Side-chain requirements of a minibinder against FabZ

The target is the 3-hydroxyacyl-[acyl-carrier-protein] dehydratase FabZ.

Target sequence: MLDIKQIQEIIPHRPPFLLVDKIVELEDGKRAVGLKNVTINEPFFIGHFPEYPVMPGVLITEALAQVGAVAILNLEGNKGKIGFLAGLDNFRFRGQVVPGDTLMLEVEITRLKGSIGKGKATARVGDKVVAEGEIMFALSDPS

Starting minibinder sequence: GMSPRAQALFMRELIDVEYLYAKLEGASPETRRDFEEARRMVEEAIRTGSPRAVRRAMRFIRSRLPVRLLLLS

A model of the two together, with the target as the first chain:
């Protein structure tokens, strides 16, 4: 379990681009489950869409990537490194995410070799999978 | 992977979201023109399904726009 201050110690993302409110499950380097409450006051609802608020798929993907980064960067050997989203594969958007939804963001690290990581990503609202796919991470030293 | 058209559709949504944030932050007329040009290039890529059009749009976006999400994918 990580609160928002602990998340901000691990990844550099900040409002309005930090899209994970808390981590509810964490197994360093292997798996993380994050939570985001989706509210009407999210900045992107101003334009997406004025008469039909729906969270953009690209931001669901970004939120999943941030959860994956927490899992990888909280691993002891990777602390202090910078994580980059290096790629996406086989992403599918299976449902809409609207104001009032709680988005559960699961990333399971399937490969972590050298500076490259890969994870299976699944976003859910209740029991419904709303997005899923694979993400790739690259790690580098800050200097 | 993703087909060129699927990549272009993803890029269009990314541009629209990033442009929204840029407008909220008071983006200059020059930055707004660059977002609008990027969107035109991505629309062409969607229409044609061309890998070359996708790569051209991606290079423009990376070189001209303050986009954080695209640099990660």
């Amino acid at each position: 379990m990580l609160d928002i201050k602990q998340i901000q110690e691990i990844i550099p993302h900040r409002p309005p681009f930090l899209l994970v409110d808390k981590i509810v499950e964490l197994e360093d380097g292997k798996r993380a489950v994050g939570l985001k409450n989706v509210t009407i006051n999210e900045p992107f609802f101003i334009g997406h869409f004025p008469e039909y608020p729906v969270m953009p798929g690209v931001l669901i993907t970004e939120a999943l990537a941030q959860v994956g980064a927490v899992a990888i960067l909280n691993l002891e050997g990777n602390k202090g490194k910078i994580g980059f989203l290096a790629g996406l594969d086989n992403f599918r958007f299976r449902g809409q995410v609207v104001p009032g939804d709680t988005l559960m963001l699961e990333v399971e690290i399937t490969r972590l070799k050298g500076s490259i990581g890969k994870g299976k990503a699944t976003a859910r609202v209740g029991d419904k999978v709303v997005a899923e796919g694979e993400i790739m991470f690259a790690l580098s030293d800050p200097s | 992977g993703m087909s060129p058209r699927a990549q272009a559709l993803f890029m269009r949504e990314l541009i629209d979201v990033e442009y929204l944030y840029a407008k909220l932050e008071g983006a200059s007329p020059e930055t707004r023109r660059d977002f609008e040009e990027a969107r035109r290039m991505v629309e062409e890529a969607i229409r044609t399904g061309s890998p070359r059009a996708v790569r051209r749009a991606m290079r423009f976006i990376r070189s001209r726009l303050p986009v954080r999400l695209l640099l990660l994918s």

Nothing here was measured at the bench; all structures and all effects on binding are computed predictions.

The first variant carries E18K, and its predicted effect on binding is strongly unfavorable. Glu18, in the binder's first helix, only grazes target Phe17. The lysine packs against that ring, but binder Leu20 loses contact with target Gly47. These small changes hardly explain so large a penalty, to which the reversal of charge may contribute.

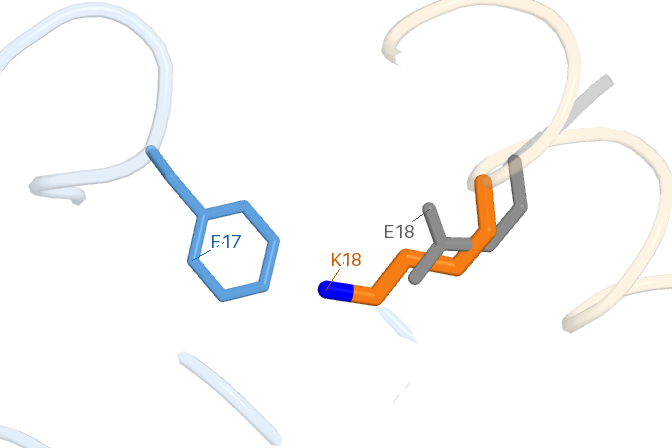
The E18K mutation beside target Phe17, with the old side chain in gray, the new one in orange and the target in blue. Throughout, dashed lines are the polar contacts of just the one model drawn; a bond that most other predictions lack is treated as absent in the text.

The F10V mutant should bind less avidly than the parent, which is still the starting design. In the first helix, Phe10 lies against Val58, Thr61 and Leu88 of the target, whereas valine reaches only Val58. Binder Glu13 also loses its packing on target Pro56 and its hydrogen bonds to the backbone of Gly57 and Val58. New contacts from binder Leu14, Leu70 and Leu71 do not compensate, which suggests that valine is too small for this largely nonpolar site.

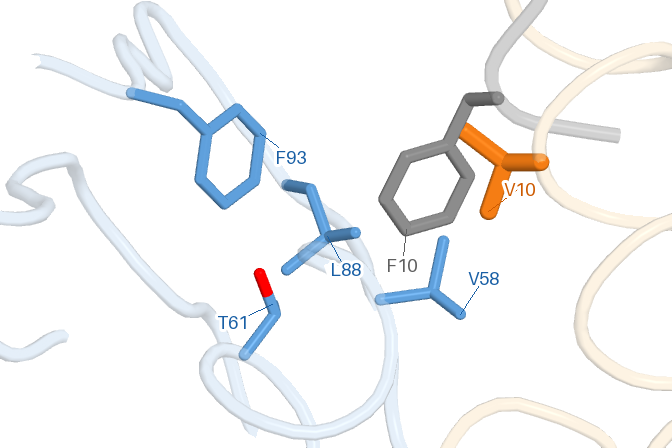
The F10V mutation with target Val58, Thr61, Leu88 and Phe93.

Against the target, the L14R form is predicted to perform far worse than the parent. Leu14, one helical turn beyond Phe10, makes only marginal contact with target Val58. With arginine there, the binder cannot be placed reliably, so no new contacts can be described. A long, charged side chain may be hard to accommodate beside this hydrophobic residue.

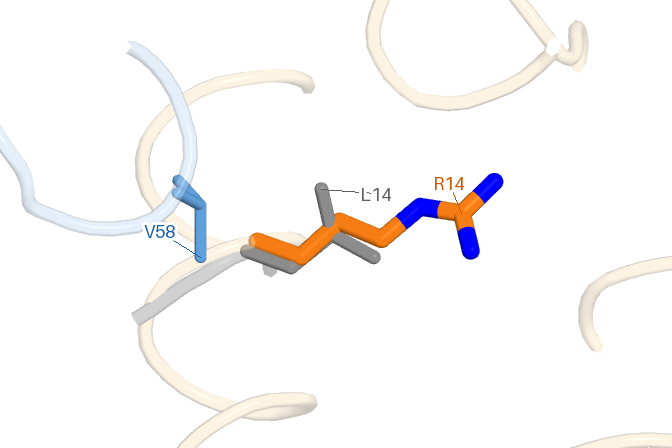
The L14R mutation with target Val58.

Computationally, the binder carrying L71S compares favorably with the parent. Position 71 lies in the binder's C-terminal loop, and both leucine and serine merely brush target Leu85, so the contacts do not explain the gain. A small polar residue may simply suit a position that has little to pack against. L71S is carried forward in the new parent.

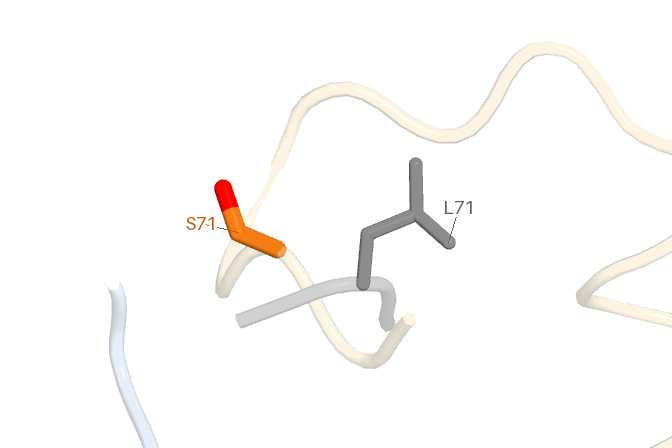
The L71S mutation, with no target residue near enough to be drawn.

For Y21W, the predicted effect on binding is highly unfavorable. Tyr21, in the first helix, rests on target Pro16, Phe17 and Pro43, and tryptophan retains only Phe17. Binder Leu14 and Leu70 gain contact with target Val58, but binder Leu20 leaves target Gly47 and binder Leu69 leaves target Phe17. The larger indole apparently cannot settle among these rings as tyrosine does.

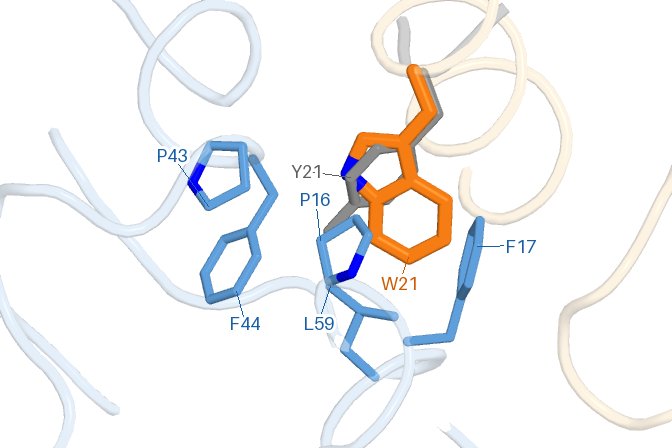
The Y21W mutation with target Pro16, Phe17, Pro43, Phe44 and Leu59.

The L69N mutant is expected to bind much less avidly than the parent. From the C-terminal loop, Leu69 packs against target Phe17, Leu59 and Glu62, while asparagine is left with only a glancing contact to Ala86. Its neighbors suffer too: binder Arg68 loses target Phe17, and binder Leu70 loses both its packing on target Thr61 and its backbone hydrogen bond to Glu62. A hydrophobic residue at position 69 seems to anchor the loop in a way that a polar amide cannot.

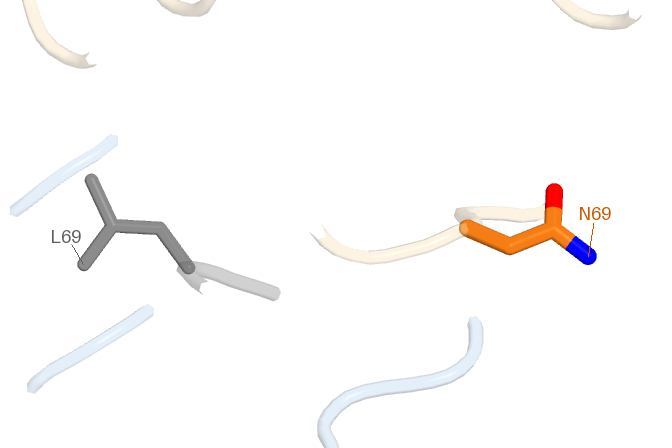
The L69N mutation, with the old binder overlaid on the new pose and no target residue near enough to be drawn.

The L69I form performs better against the target than the parent in the prediction. Isoleucine keeps the same partners as leucine, target Phe17, Leu59 and Glu62, so the contacts alone do not account for the improvement. Its β-branched shape may fit more snugly or restrain the loop while preserving the hydrophobic anchor. The parent now carries L69I/L71S.

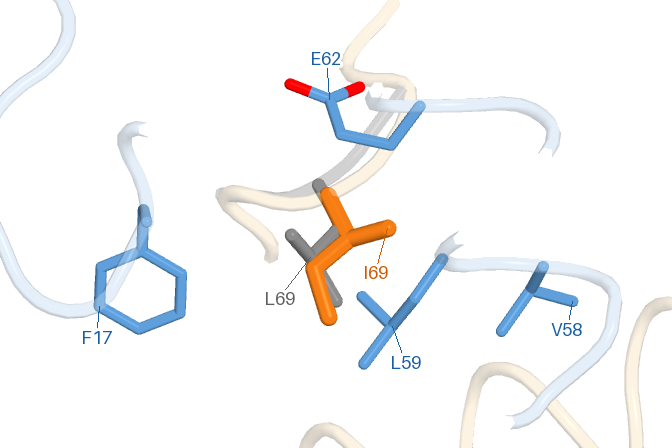
The L69I mutation with target Phe17, Val58, Leu59 and Glu62.

In the calculation, the binder carrying L14K compares very unfavorably with the parent. Leucine's light contact with target Val58 gives way to a complex with no dependable binding arrangement. Lysine thus behaves like arginine, consistent with a poor tolerance for long, positively charged side chains here.

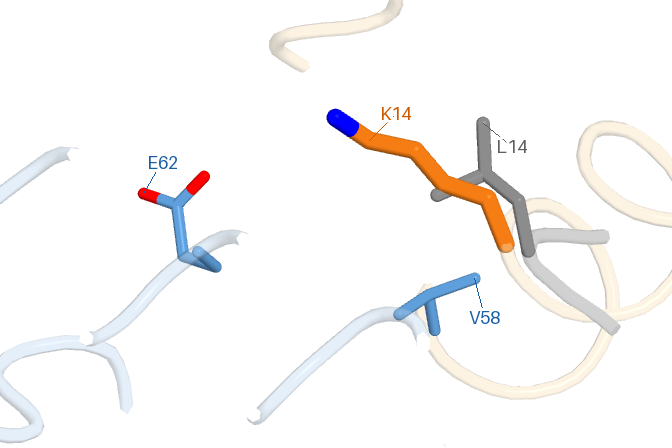
The L14K mutation with target Val58 and Glu62.

The next variant is F10Y, whose modelled effect on binding is strongly unfavorable. In this parent, Phe10 contacts target Val58, Thr61, Leu88 and Phe93. Tyrosine keeps Val58 and Leu88 and forms a hydrogen bond to Thr61, but no longer packs on Phe93. Binder Tyr21 gains a hydrogen bond to the backbone of target Pro16, while binder Leu70 loses its packing and backbone hydrogen bond with target Glu62. The new polar bonds apparently do not repay the cost of fitting a hydroxyl into this site. Together with the valine result, this points to a need for a large, wholly nonpolar side chain.

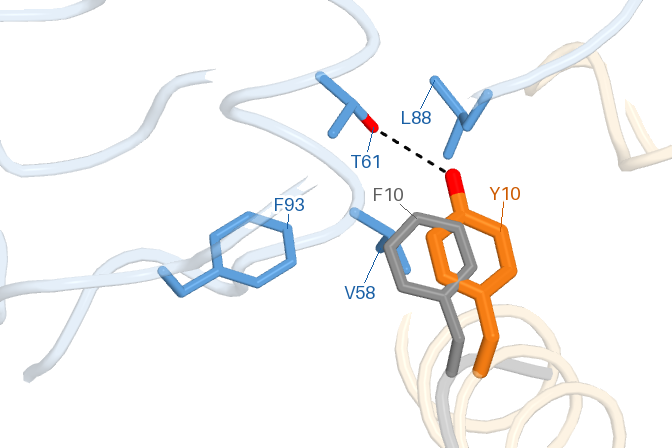
The F10Y mutation with target Val58, Thr61, Leu88 and Phe93.

The L14R mutant, now built on L69I/L71S, should bind far less avidly than its parent. As before, replacing the leucine beside target Val58 leaves the binder's placement uncertain. The improved C-terminal loop does not make arginine acceptable in the helix.

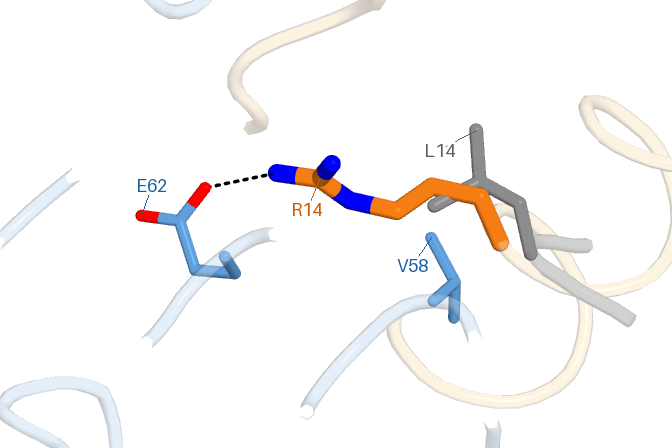
The L14R mutation in the L69I/L71S background, with target Val58 and Glu62.

Against the target, the L20E form is computed to perform worse than the parent. Leu20, in the first helix, covers target Phe44, Ile46 and Gly47, and glutamate holds on to Gly47 alone. The likely cost is the loss of hydrophobic packing on the phenylalanine and isoleucine, neither of which offers a carboxylate a partner.

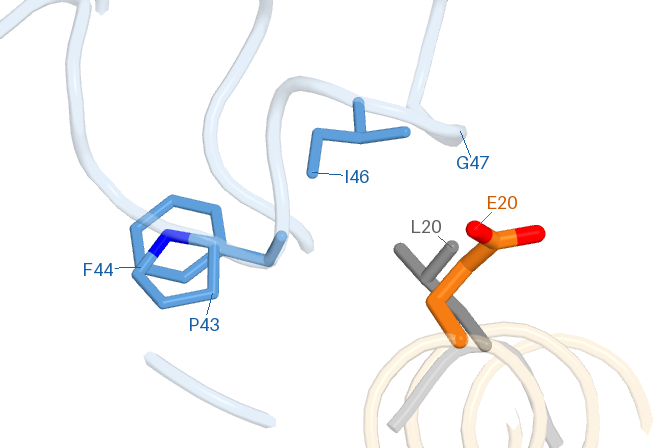
The L20E mutation with target Pro43, Phe44, Ile46 and Gly47.

Computationally, the binder carrying Y21R fares much worse than the parent. Tyr21 here contacts target Pro16, Phe17, Pro43 and Phe44, of which arginine keeps only Phe17. Binder Leu14 and Leu20 pick up target Val58 and Pro43, respectively, but the contacts of binder Leu20, Leu24 and Arg68 with target Gly47, Ile46 and Phe17 disappear. A flexible, charged chain seems a poor substitute for a ring among prolines and phenylalanines.

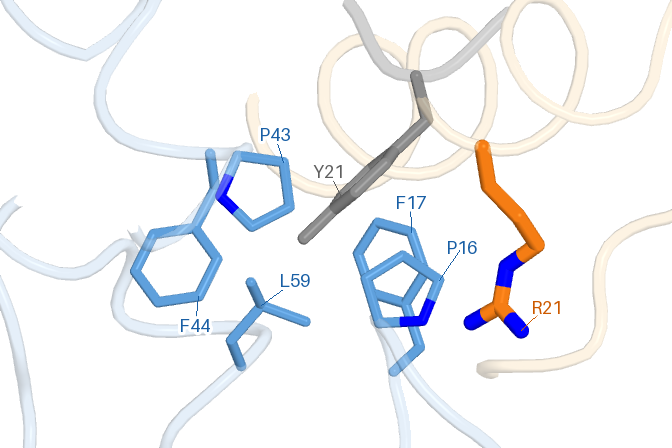
The Y21R mutation with target Pro16, Phe17, Pro43, Phe44 and Leu59.

For Y21S, the predicted effect on binding is severely unfavorable. Serine keeps a hydroxyl but removes the ring that lay against target Pro16, Phe17, Pro43 and Phe44, and no trustworthy pose emerges. Read alongside tryptophan and arginine, this suggests that the site depends on an aromatic ring of about tyrosine's size and shape.

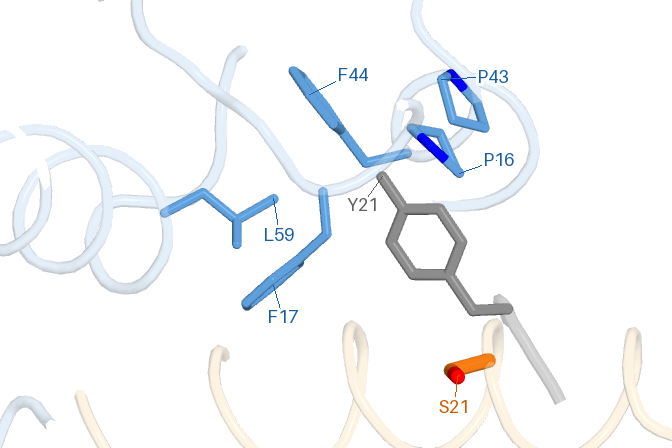
The Y21S mutation with target Pro16, Phe17, Pro43, Phe44 and Leu59.

The L14F mutant should bind far less avidly than the parent. Phenylalanine packs against target Val58, which leucine only skims, but the binder shifts on the target. Binder Glu13 gains a hydrogen bond to target His48, and binder Arg68 and Leu70 meet target Phe84 and Ala86. Meanwhile, binder Phe10, Leu20 and Leu24 lose target Thr61, Gly47 and Ile46, respectively. Since an uncharged ring is penalized along with lysine and arginine, the common problem at position 14 may be a lack of room.

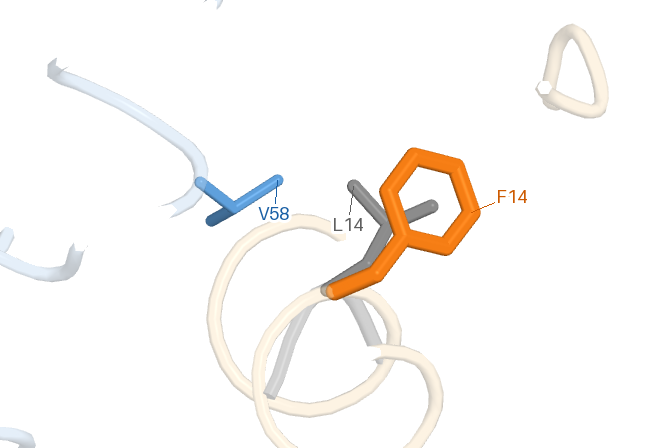
The L14F mutation with target Val58.

Against the target, the L24E form is predicted to perform worse than the parent. Leu24, a turn beyond Leu20, packs on target Ile46, which glutamate scarcely reaches. As at position 20, a charged side chain appears to cover this hydrophobic surface less well than leucine.

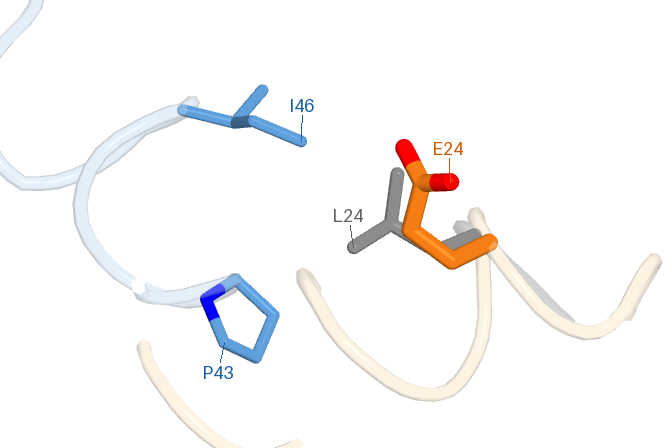
The L24E mutation with target Pro43 and Ile46.

In the calculation, the binder carrying S71V compares very unfavorably with the parent. Serine lightly touches target Leu85, whereas valine grazes Ala86 and Gly87. Binder Tyr21 gains a hydrogen bond to the backbone of target Pro16, but binder Ile69 loses target Leu59, and binder Leu70 loses target Thr61 and its backbone hydrogen bond to Glu62. Serine outperforms both leucine and valine, so position 71 may act through the conformation of the loop rather than through its own contacts.

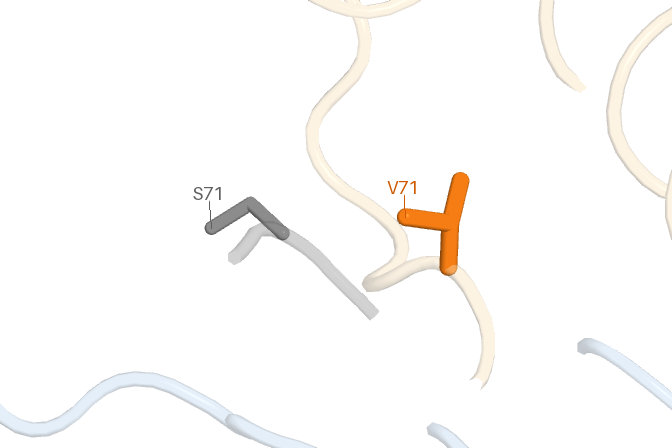
The S71V mutation, with the old binder overlaid on the new pose and no target residue near enough to be drawn.

The best design overall is L69I/L71S, which is predicted to bind far better than the starting design and has a confidently modelled interface.

Final sequence: GMSPRAQALFMRELIDVEYLYAKLEGASPETRRDFEEARRMVEEAIRTGSPRAVRRAMRFIRSRLPVRILSLS

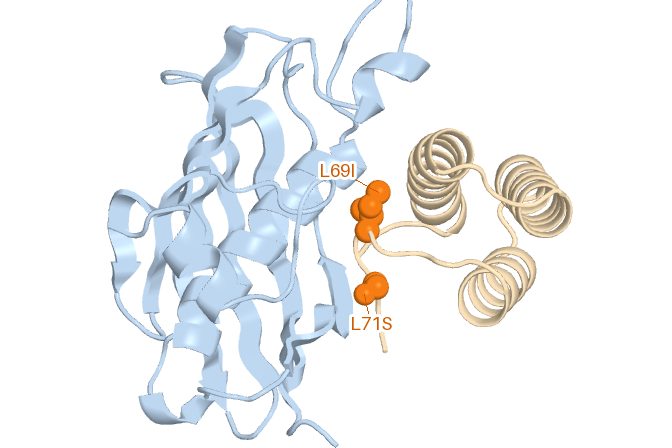
The final complex, with the target in pale blue, the binder in pale orange and the side chains changed by L69I/L71S as orange spheres.

The predictions favor a binder that lays closely fitted, mostly hydrophobic side chains along FabZ from its first helix. Phenylalanine at position 10 suits target Val58, Thr61, Leu88 and Phe93, and tyrosine at position 21 suits target Pro16, Phe17, Pro43 and Phe44. Leucines at positions 20 and 24 cover the patch around target Ile46. Binder Glu13 hydrogen-bonds to the backbone of target Gly57 and Val58, binder Val17 packs on target Pro56, Val58 and Leu59, and the backbone of binder Gly1 bonds to target Asp89, although none of these positions was varied.

In the C-terminal loop, the predictions favor a hydrophobic residue at position 69, best of those tried an isoleucine, against target Phe17, Leu59 and Glu62. They also favor a small polar serine at position 71, next to the Leu70 whose backbone bonds to target Glu62. They disfavor shrinking or hydroxylating Phe10, placing larger or positively charged residues at position 14, lysine at 18, and glutamate at 20 or 24. The same holds for tryptophan, arginine or serine at 21, asparagine at 69 and valine at 71. Even positions that make little contact, such as 14, 18 and 71, can strongly affect the predicted binding.